# A nanobody against a TonB C-terminal domain

How do you hold on to a patch of protein that is oily, polar and charged all at once? This site offered a strand with backbone groups available for hydrogen bonding, arginines along that strand, and a neighboring helix displaying tyrosine and leucine. It belonged to a TonB C-terminal domain-containing protein from Marinobacter lutaoensis, and the binder was a nanobody. All the structures and binding outcomes here were computational predictions, not measurements.

The target: MSYHDQLALRIAEVMARQPLPGVRQLKEVRRIRLELYLMANGTLTRARVMTSSGIESMDSAAYRAALAASPYPEPPGGKKGKGGEERFEVDVEVTPRSATGVRG

The starting nanobody: QVQLVESGGGLVQPGGSLRLSCVDSRSSKGNDFSNWYRQAPGKERELVAALMQDDSANYADSVKGRFTISRDNAKNTVYLQMRDLKPEDTAVYYCNLDNPSDPDEDPWGQGTQVTVSS

Predicted complex (target, then binder):
Amino acid sequence: MSYHDQLALRIAEVMARQPLPGVRQLKEVRRIRLELYLMANGTLTRARVMTSSGIESMDSAAYRAALAASPYPEPPGGKKGKGGEERFEVDVEVTPRSATGVRG
Amino acid sequence: QVQLVESGGGLVQPGGSLRLSCVDSRSSKGNDFSNWYRQAPGKERELVAALMQDDSANYADSVKGRFTISRDNAKNTVYLQMRDLKPEDTAVYYCNLDNPSDPDEDPWGQGTQVTVSS
Repeated sequence: MSYHDQLALRIAEVMARQPLPGVRQLKEVRRIRLELYLMANGTLTRARVMTSSGIESMDSAAYRAALAASPYPEPPGGKKGKGGEERFEVDVEVTPRSATGVRG
Repeated sequence: QVQLVESGGGLVQPGGSLRLSCVDSRSSKGNDFSNWYRQAPGKERELVAALMQDDSANYADSVKGRFTISRDNAKNTVYLQMRDLKPEDTAVYYCNLDNPSDPDEDPWGQGTQVTVSS
């Protein structure tokens, strides 16, 4: 599993804990692109919605889920100064049945 | 129309102390992030300290033990207490009290200069 997939999974898990308004009205998969800044220890220090899904309540849910998912797994690879931030772009998908889905 | 205002910088000798302040007059909702950054000439902007909503703090290794971030919610102010200052701390210091409702706004103010020189 790539690191980007791990970030997306953590956000999706948090989103799945709560109902999304308008999910049953979806005609197609919706995607929210988030910008995240993480310290080397996985702490989230900044976040924003880069690309809206077109549905404000879903954008807000994804943003709040990203805040609640901190701390994340430690970013791989670089030993950039440990007090620095690394920027990531993460896609969160919502489907009519479940990017944030209920599994029986 | 006042936004983020950093203050408290100045010229100080090595070993000295300064307290920086950041006031956000835009936000009545509180901020999801309360962070300090710095940028020295010719270098990239770097995170110095981050204060989480639960008041836990994270610091760059270069300042850990010397700098303390805190906030006063009644005054909408975030502080950076700097002690044992060194020449390498010389930079313009910026706060970033991110507000997700303003995605098109530049989140950075003019900053406050800190110069550590004998």

Numbering runs sequentially along each chain, with no antibody scheme. At the start, the binder's F33 lay against target L44, T45, R46, A47 and L67, while its N35 hydrogen-bonded to the T45 backbone. Binder D32 and P100 met the helix at Y63, and framework residues reached target M39, R46, K82 and E85. Each variant was built on the best design so far, the incumbent, and compared with it.

## CDR1 and its surroundings

We began with D to E at position 32 and Y to V at position 59. The pair ranked far worse. Binder D32 had hydrogen-bonded to target Y63 and touched L67, whereas Y59 had only grazed the target. The model could not place this variant reliably. Glutamate's extra length may have spoiled the bond, but the swaps were not separated.

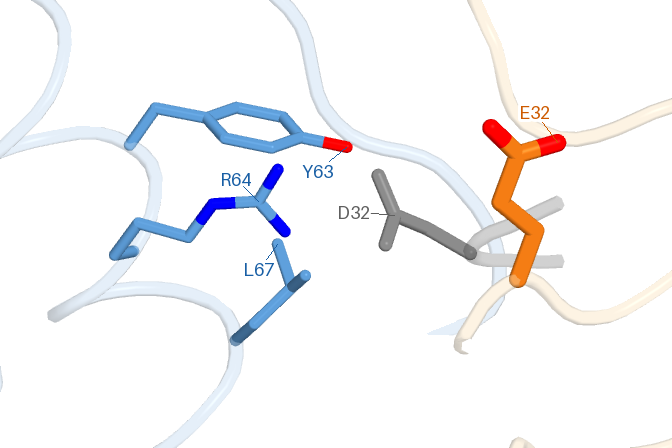
D to E at position 32, overlaid on the earlier pose near Y63, R64 and L67, with the old side chain gray, the new one orange and target residues blue. Here and below, any dashes link polar atoms that lie close in one sampled model; a bond that most other predictions lack is treated as absent in the text.

Next came D to W at position 32 with P to W at position 100, which was predicted to weaken binding greatly. Both original residues had touched target Y63. No convincing complex emerged, perhaps because two bulky indoles crowded that helix.

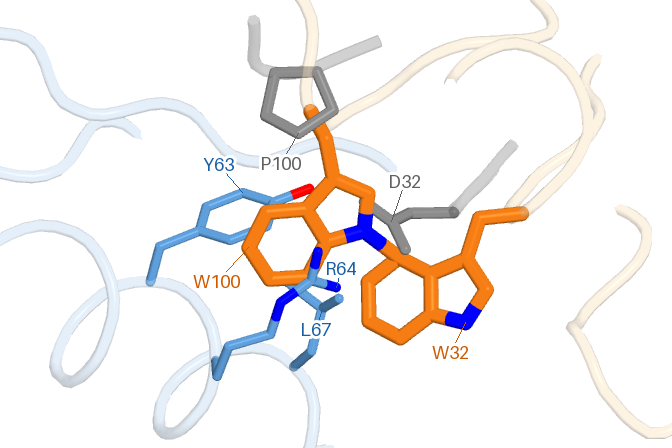
Tryptophans at positions 32 and 100, overlaid on the earlier pose beside target Y63, R64 and L67.

N to S at position 35, with P to S at position 100, was computed to be highly unfavorable. The binding arrangement became uncertain. Serine might have been too short to replace asparagine's bond to the target's T45 backbone, and it offered Y63 less nonpolar surface than proline.

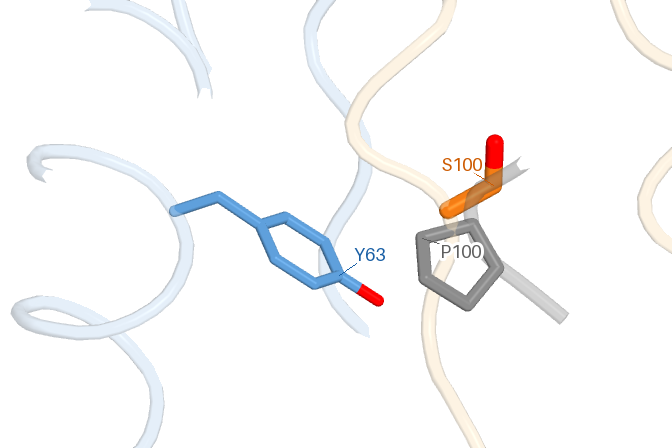
P to S at position 100, with target Y63.

F to S at position 33 and N to F at position 35 made the nanobody much less likely to bind, by the model. Together they removed the ring spanning the target's strand and helix and the amide that bonded to T45. No dependable pose remained.

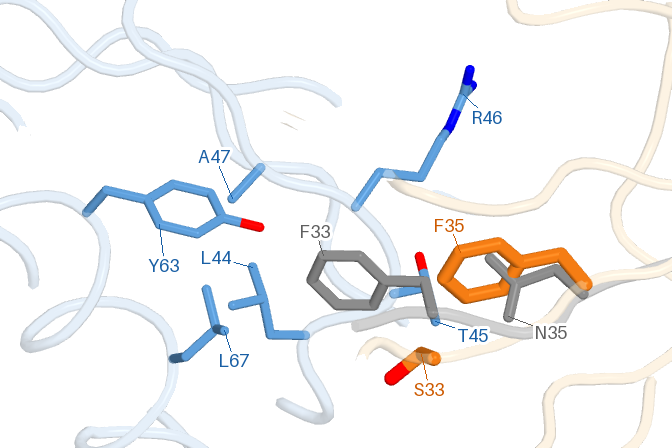
F to S at position 33 and N to F at position 35, overlaid on the earlier pose against target L44 through A47, Y63 and L67.

What about N to G at position 35 alone? It was predicted to be severely deleterious. Here one swap was enough to leave the complex undefined. Glycine had no side chain to offer the target's T45 backbone, which suggested that this hydrogen bond mattered, although added flexibility could also have contributed. The starting design remained the incumbent.

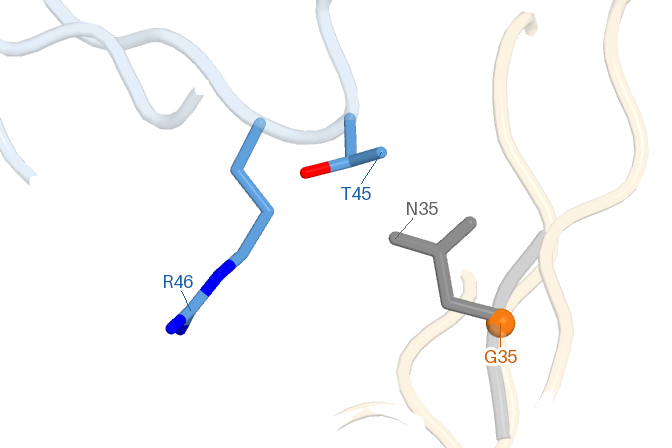
N to G at position 35, overlaid on the earlier pose near target T45 and R46.

## CDR2 and CDR3 along the strand

N to G at position 58, with D to W at position 98, was predicted to strengthen binding. In CDR3, D98 had only brushed target R46 and A47; tryptophan hydrogen-bonded to the A47 backbone and rested against R48. An indole can supply both an NH donor and a flat face for arginine. In CDR2, G58 gave up asparagine's bond to target N41, while binder L47 and A50 gained contact with T45, and M52 with S70. The credit belonged to the pair, and both swaps entered the incumbent.

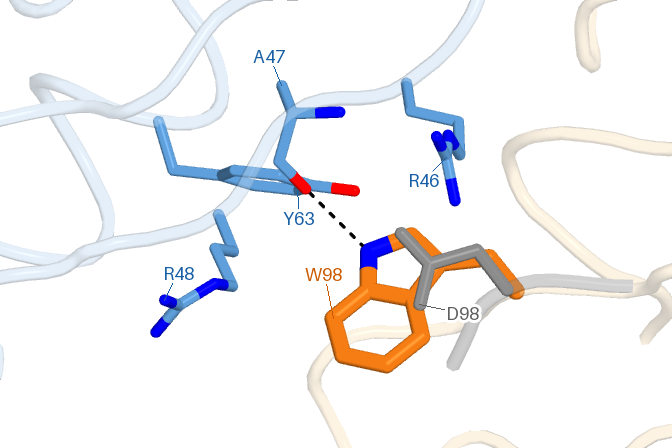
D to W at position 98, with target R46, A47, R48 and Y63.

D to W at position 32, together with G to N at position 58, ranked worse. Binder D32 had been bonding to target Y63 and forming a salt bridge with R64; tryptophan made no lasting contact. The restored asparagine bonded to the target's L44 backbone, but the nanobody shifted and its N35 lost the bond to T45. New contacts elsewhere apparently did not compensate.

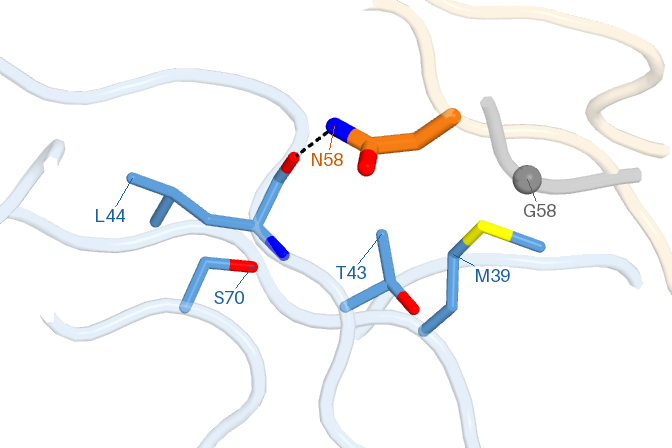
G to N at position 58, with target M39, T43, L44 and S70.

The next variant combined F to Y at position 33, G to I at position 58 and Y to F at position 59. It was computed to be very unfavorable, and the model found no trustworthy placement. Binder residues 58 and 59 had scarcely met the target, while F33 was closely surrounded. An added hydroxyl might have fitted poorly there, as might isoleucine's bulk at 58.

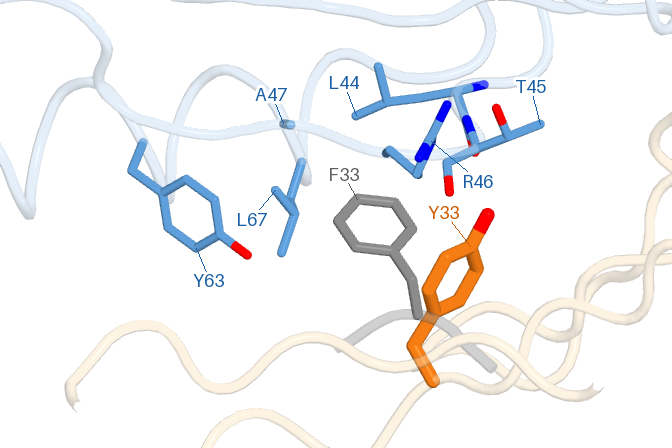
F to Y at position 33, overlaid on the earlier pose against target L44 through A47, Y63 and L67.

G to N at position 58, N to S at position 96 and D to L at position 106 were together predicted to weaken binding sharply. Binder N96 had only skimmed target R46, but D106 had formed a salt bridge with it. Leucine could not supply that charge, one possible reason the docking became unreliable.

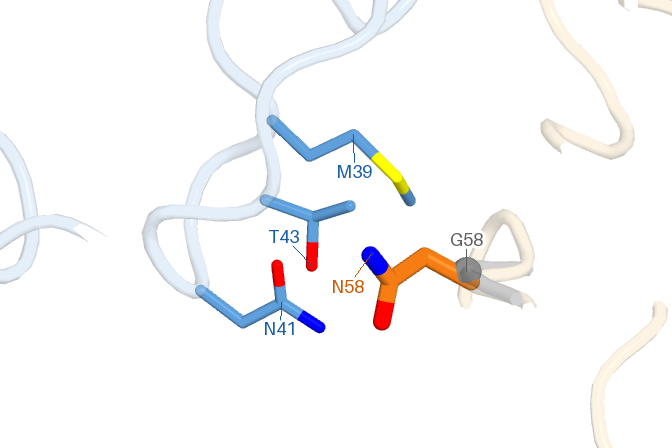
G to N at position 58, overlaid on the earlier pose near target M39, N41 and T43.

F to L at position 33, Q to S at position 53 and W to H at position 98 ranked far below the incumbent. Binder Q53 had been peripheral, but the other swaps shrank two aromatic residues lying on the target's strand. That lost surface may explain why no clear binding mode appeared.

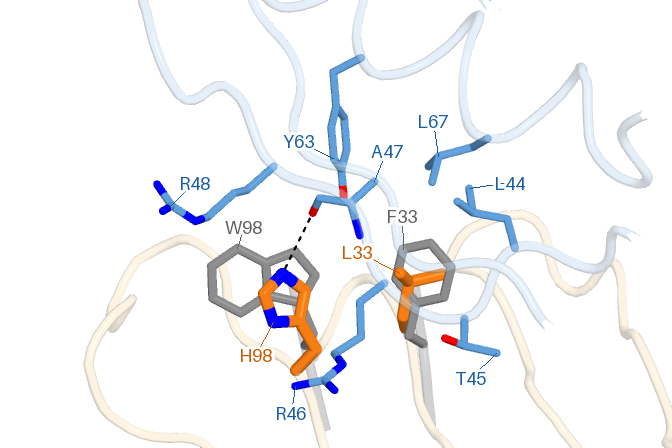
F to L at position 33 and W to H at position 98, with target L44 through R48, Y63 and L67.

## Where CDR2 and CDR1 meet the target

M to K at position 52, on its own, was predicted to be beneficial. Methionine had touched target L67 and S70; lysine kept both and also reached L44. Its long hydrocarbon stem could plausibly pack like methionine while leaving the charged tip in water. Binder Y59 gained a backbone hydrogen bond to target N41, although D32 lost its salt bridge to R64. This became the incumbent.

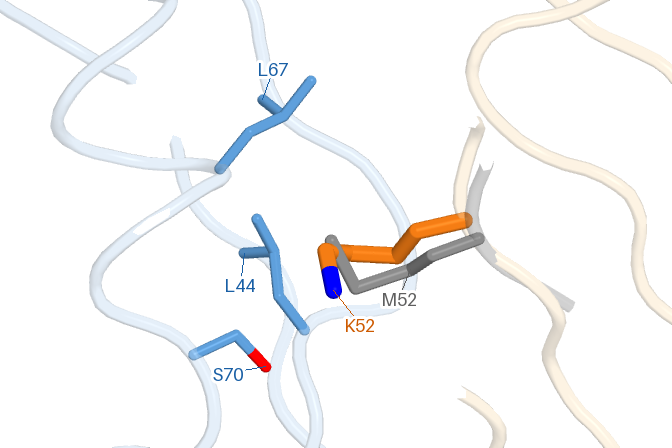
M to K at position 52, with target L44, L67 and S70.

With F to L at position 33, N to P at position 35 and D to N at position 104, binding became far less likely, by the model. Binder D104 had hardly engaged the target. The other swaps removed the aromatic ring and the amide bonded to target T45, and proline may also have distorted the binder's backbone. The pose was left unresolved.

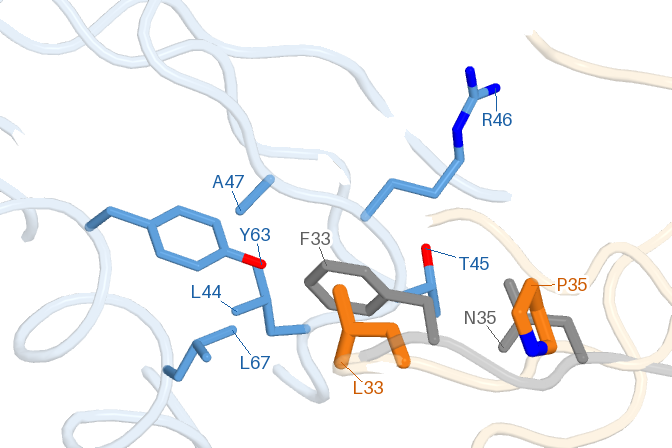
F to L at position 33 and N to P at position 35, with target L44 through A47, Y63 and L67.

F to Y at position 33, A to R at position 50 and N to D at position 96 were predicted to be strongly deleterious. Binder A50 had sat against target T45, and N96 had by now been hydrogen-bonding to R46. Arginine may have been too large for alanine's space, but without a credible complex the cause stayed open.

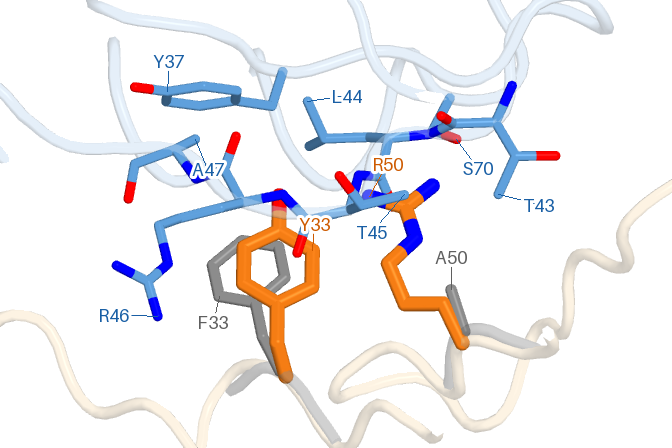
F to Y at position 33 and A to R at position 50, overlaid on the earlier pose near target Y37, T43 through A47 and S70.

A lone swap, Q to W at position 53, was computed to be unfavorable. Tryptophan lay against target L67, which glutamine had merely brushed, but the neighboring binder K52 lost contact with L44 and L67. The ring seemed to gain its packing at its neighbor's expense.

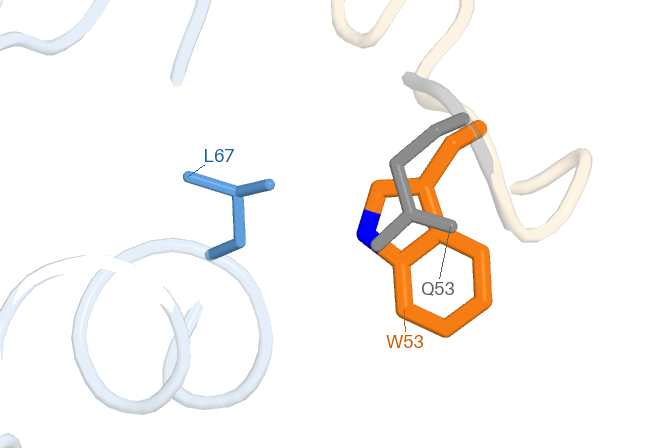
Q to W at position 53, with target L67.

F to E at position 33, with K to Q at position 52, ranked much worse. The nanobody adopted a different pose, with its E33 only skimming target A47 and R48, and its Q52 bonding to the V49 backbone and touching Y63. A carboxylate was presumably a poor substitute for a ring nestled against leucines.

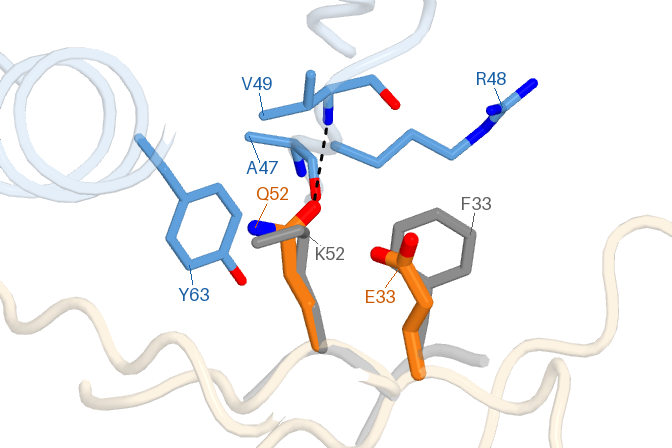
F to E at position 33 and K to Q at position 52, with the old binder laid onto the new pose near target A47, R48, V49 and Y63.

A to Y at position 50 was predicted to weaken binding. Tyrosine kept alanine's contact with target T45 and added M39 and T43, yet the nanobody shifted. Its framework lost a salt bridge from E44 to target K82 and a backbone bond from L47 to target G83, while K52 left target L44. The larger residue probably pushed these surfaces out of register.

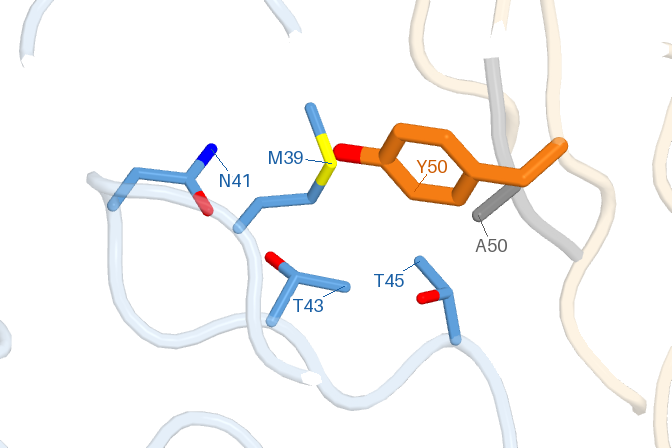
A to Y at position 50, with target M39, N41, T43 and T45.

## CDR3 and the helix

Y to F at position 59, P to E at position 100 and D to G at position 104 ranked better together. Proline had simply leaned on target Y63; glutamate kept that contact and reached S60, adding a hydrogen bond. Binder F59 lost the backbone bond to target N41, and G104 stayed peripheral. Binder K52 traded its packing on L44 and L67 for a bond to the L67 backbone. The S60 bond was a plausible contributor, though never isolated, and all three swaps were carried forward.

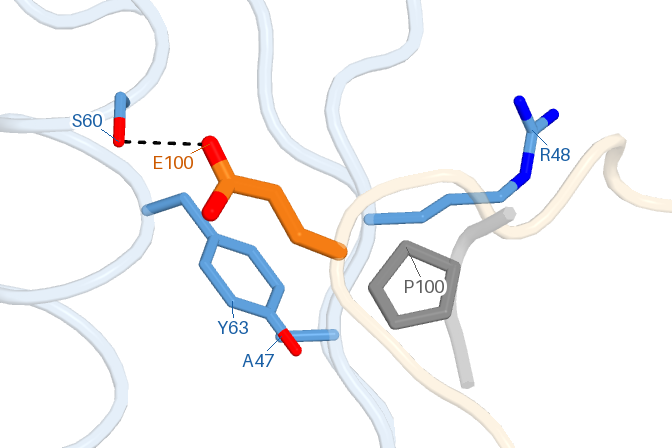
P to E at position 100, with target A47, R48, S60 and Y63.

D to T at position 32, F to W at position 59 and D to S at position 106 were computed to be markedly unfavorable. Threonine preserved the contacts with target Y63 and L67, and W59 remained marginal. However, S106 lost the salt bridge to target R46, and binder E100 came away from S60. Those losses offered the likeliest explanation.

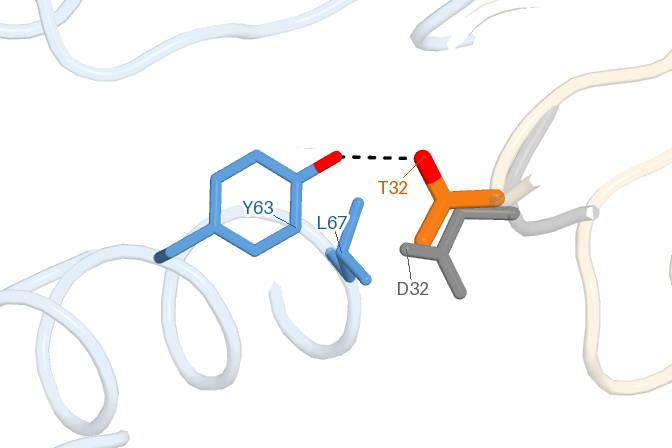
D to T at position 32, with target Y63 and L67.

F to I at position 33, E to K at position 100 and G to K at position 104 were predicted to weaken binding substantially. Isoleucine still touched target L44, T45 and L67, but no longer R46 or A47. Binder K100 kept Y63 and lost S60, while K104 found no stable partner. Adding positive charge near the target's arginines may have compounded the lost packing.

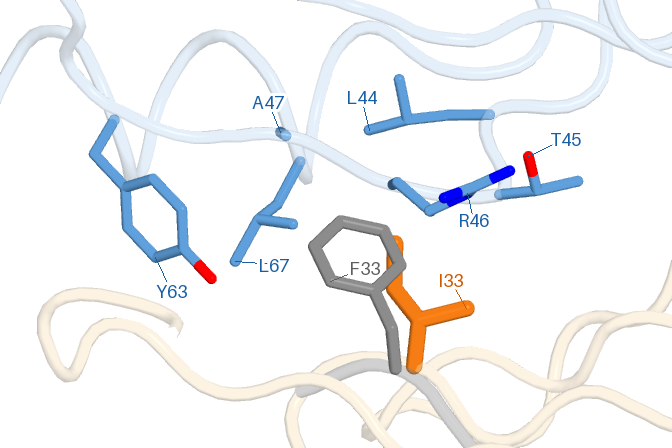
F to I at position 33, with target L44 through A47, Y63 and L67.

## The assembled interface

The best design carried K52, G58, F59, W98, E100 and G104. It ranked far better than the start, and the model was confident in its interface.

Its sequence: QVQLVESGGGLVQPGGSLRLSCVDSRSSKGNDFSNWYRQAPGKERELVAALKQDDSAGFADSVKGRFTISRDNAKNTVYLQMRDLKPEDTAVYYCNLWNESDPGEDPWGQGTQVTVSS

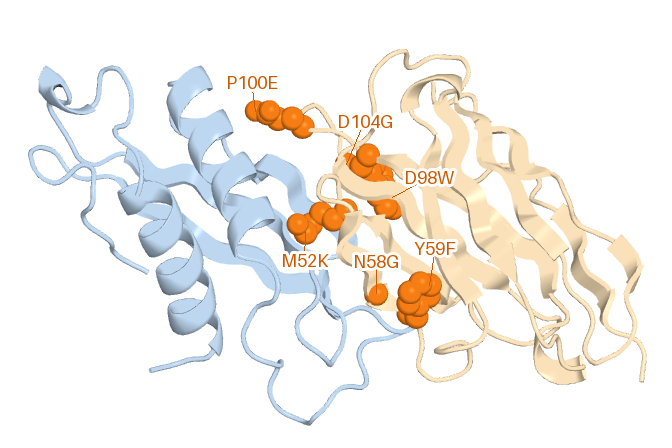
The whole final complex, with the target pale blue, the binder pale orange and side chains that differ from the start as orange spheres.

So what does this target want? The predictions favor a phenylalanine at binder position 33, bridging the target's strand and L67, and an asparagine at 35, bonding to the T45 backbone. Every variant altering either ranked far worse, though only position 35 was tested alone.

Around that center, they favor a hydrogen-bonding residue such as D32 at target Y63, a small A50 against T45, and a long K52 reaching the L67 backbone. In CDR3, they favor tryptophan at 98 against target R46, glutamate at 100 reaching S60, and aspartates at 102 and 106 pairing with R46, although none of these CDR3 residues was assessed in isolation. The framework's Y37, E44, E46 and L47 complete the interface along target M39, K82, G83 and E85.

The predictions argue against large aromatics at binder positions 50 and 53 and, more tentatively, against tryptophan at 32, removing the acid at 106 or adding lysines to CDR3. An extra contact was a poor bargain when it displaced those already in place.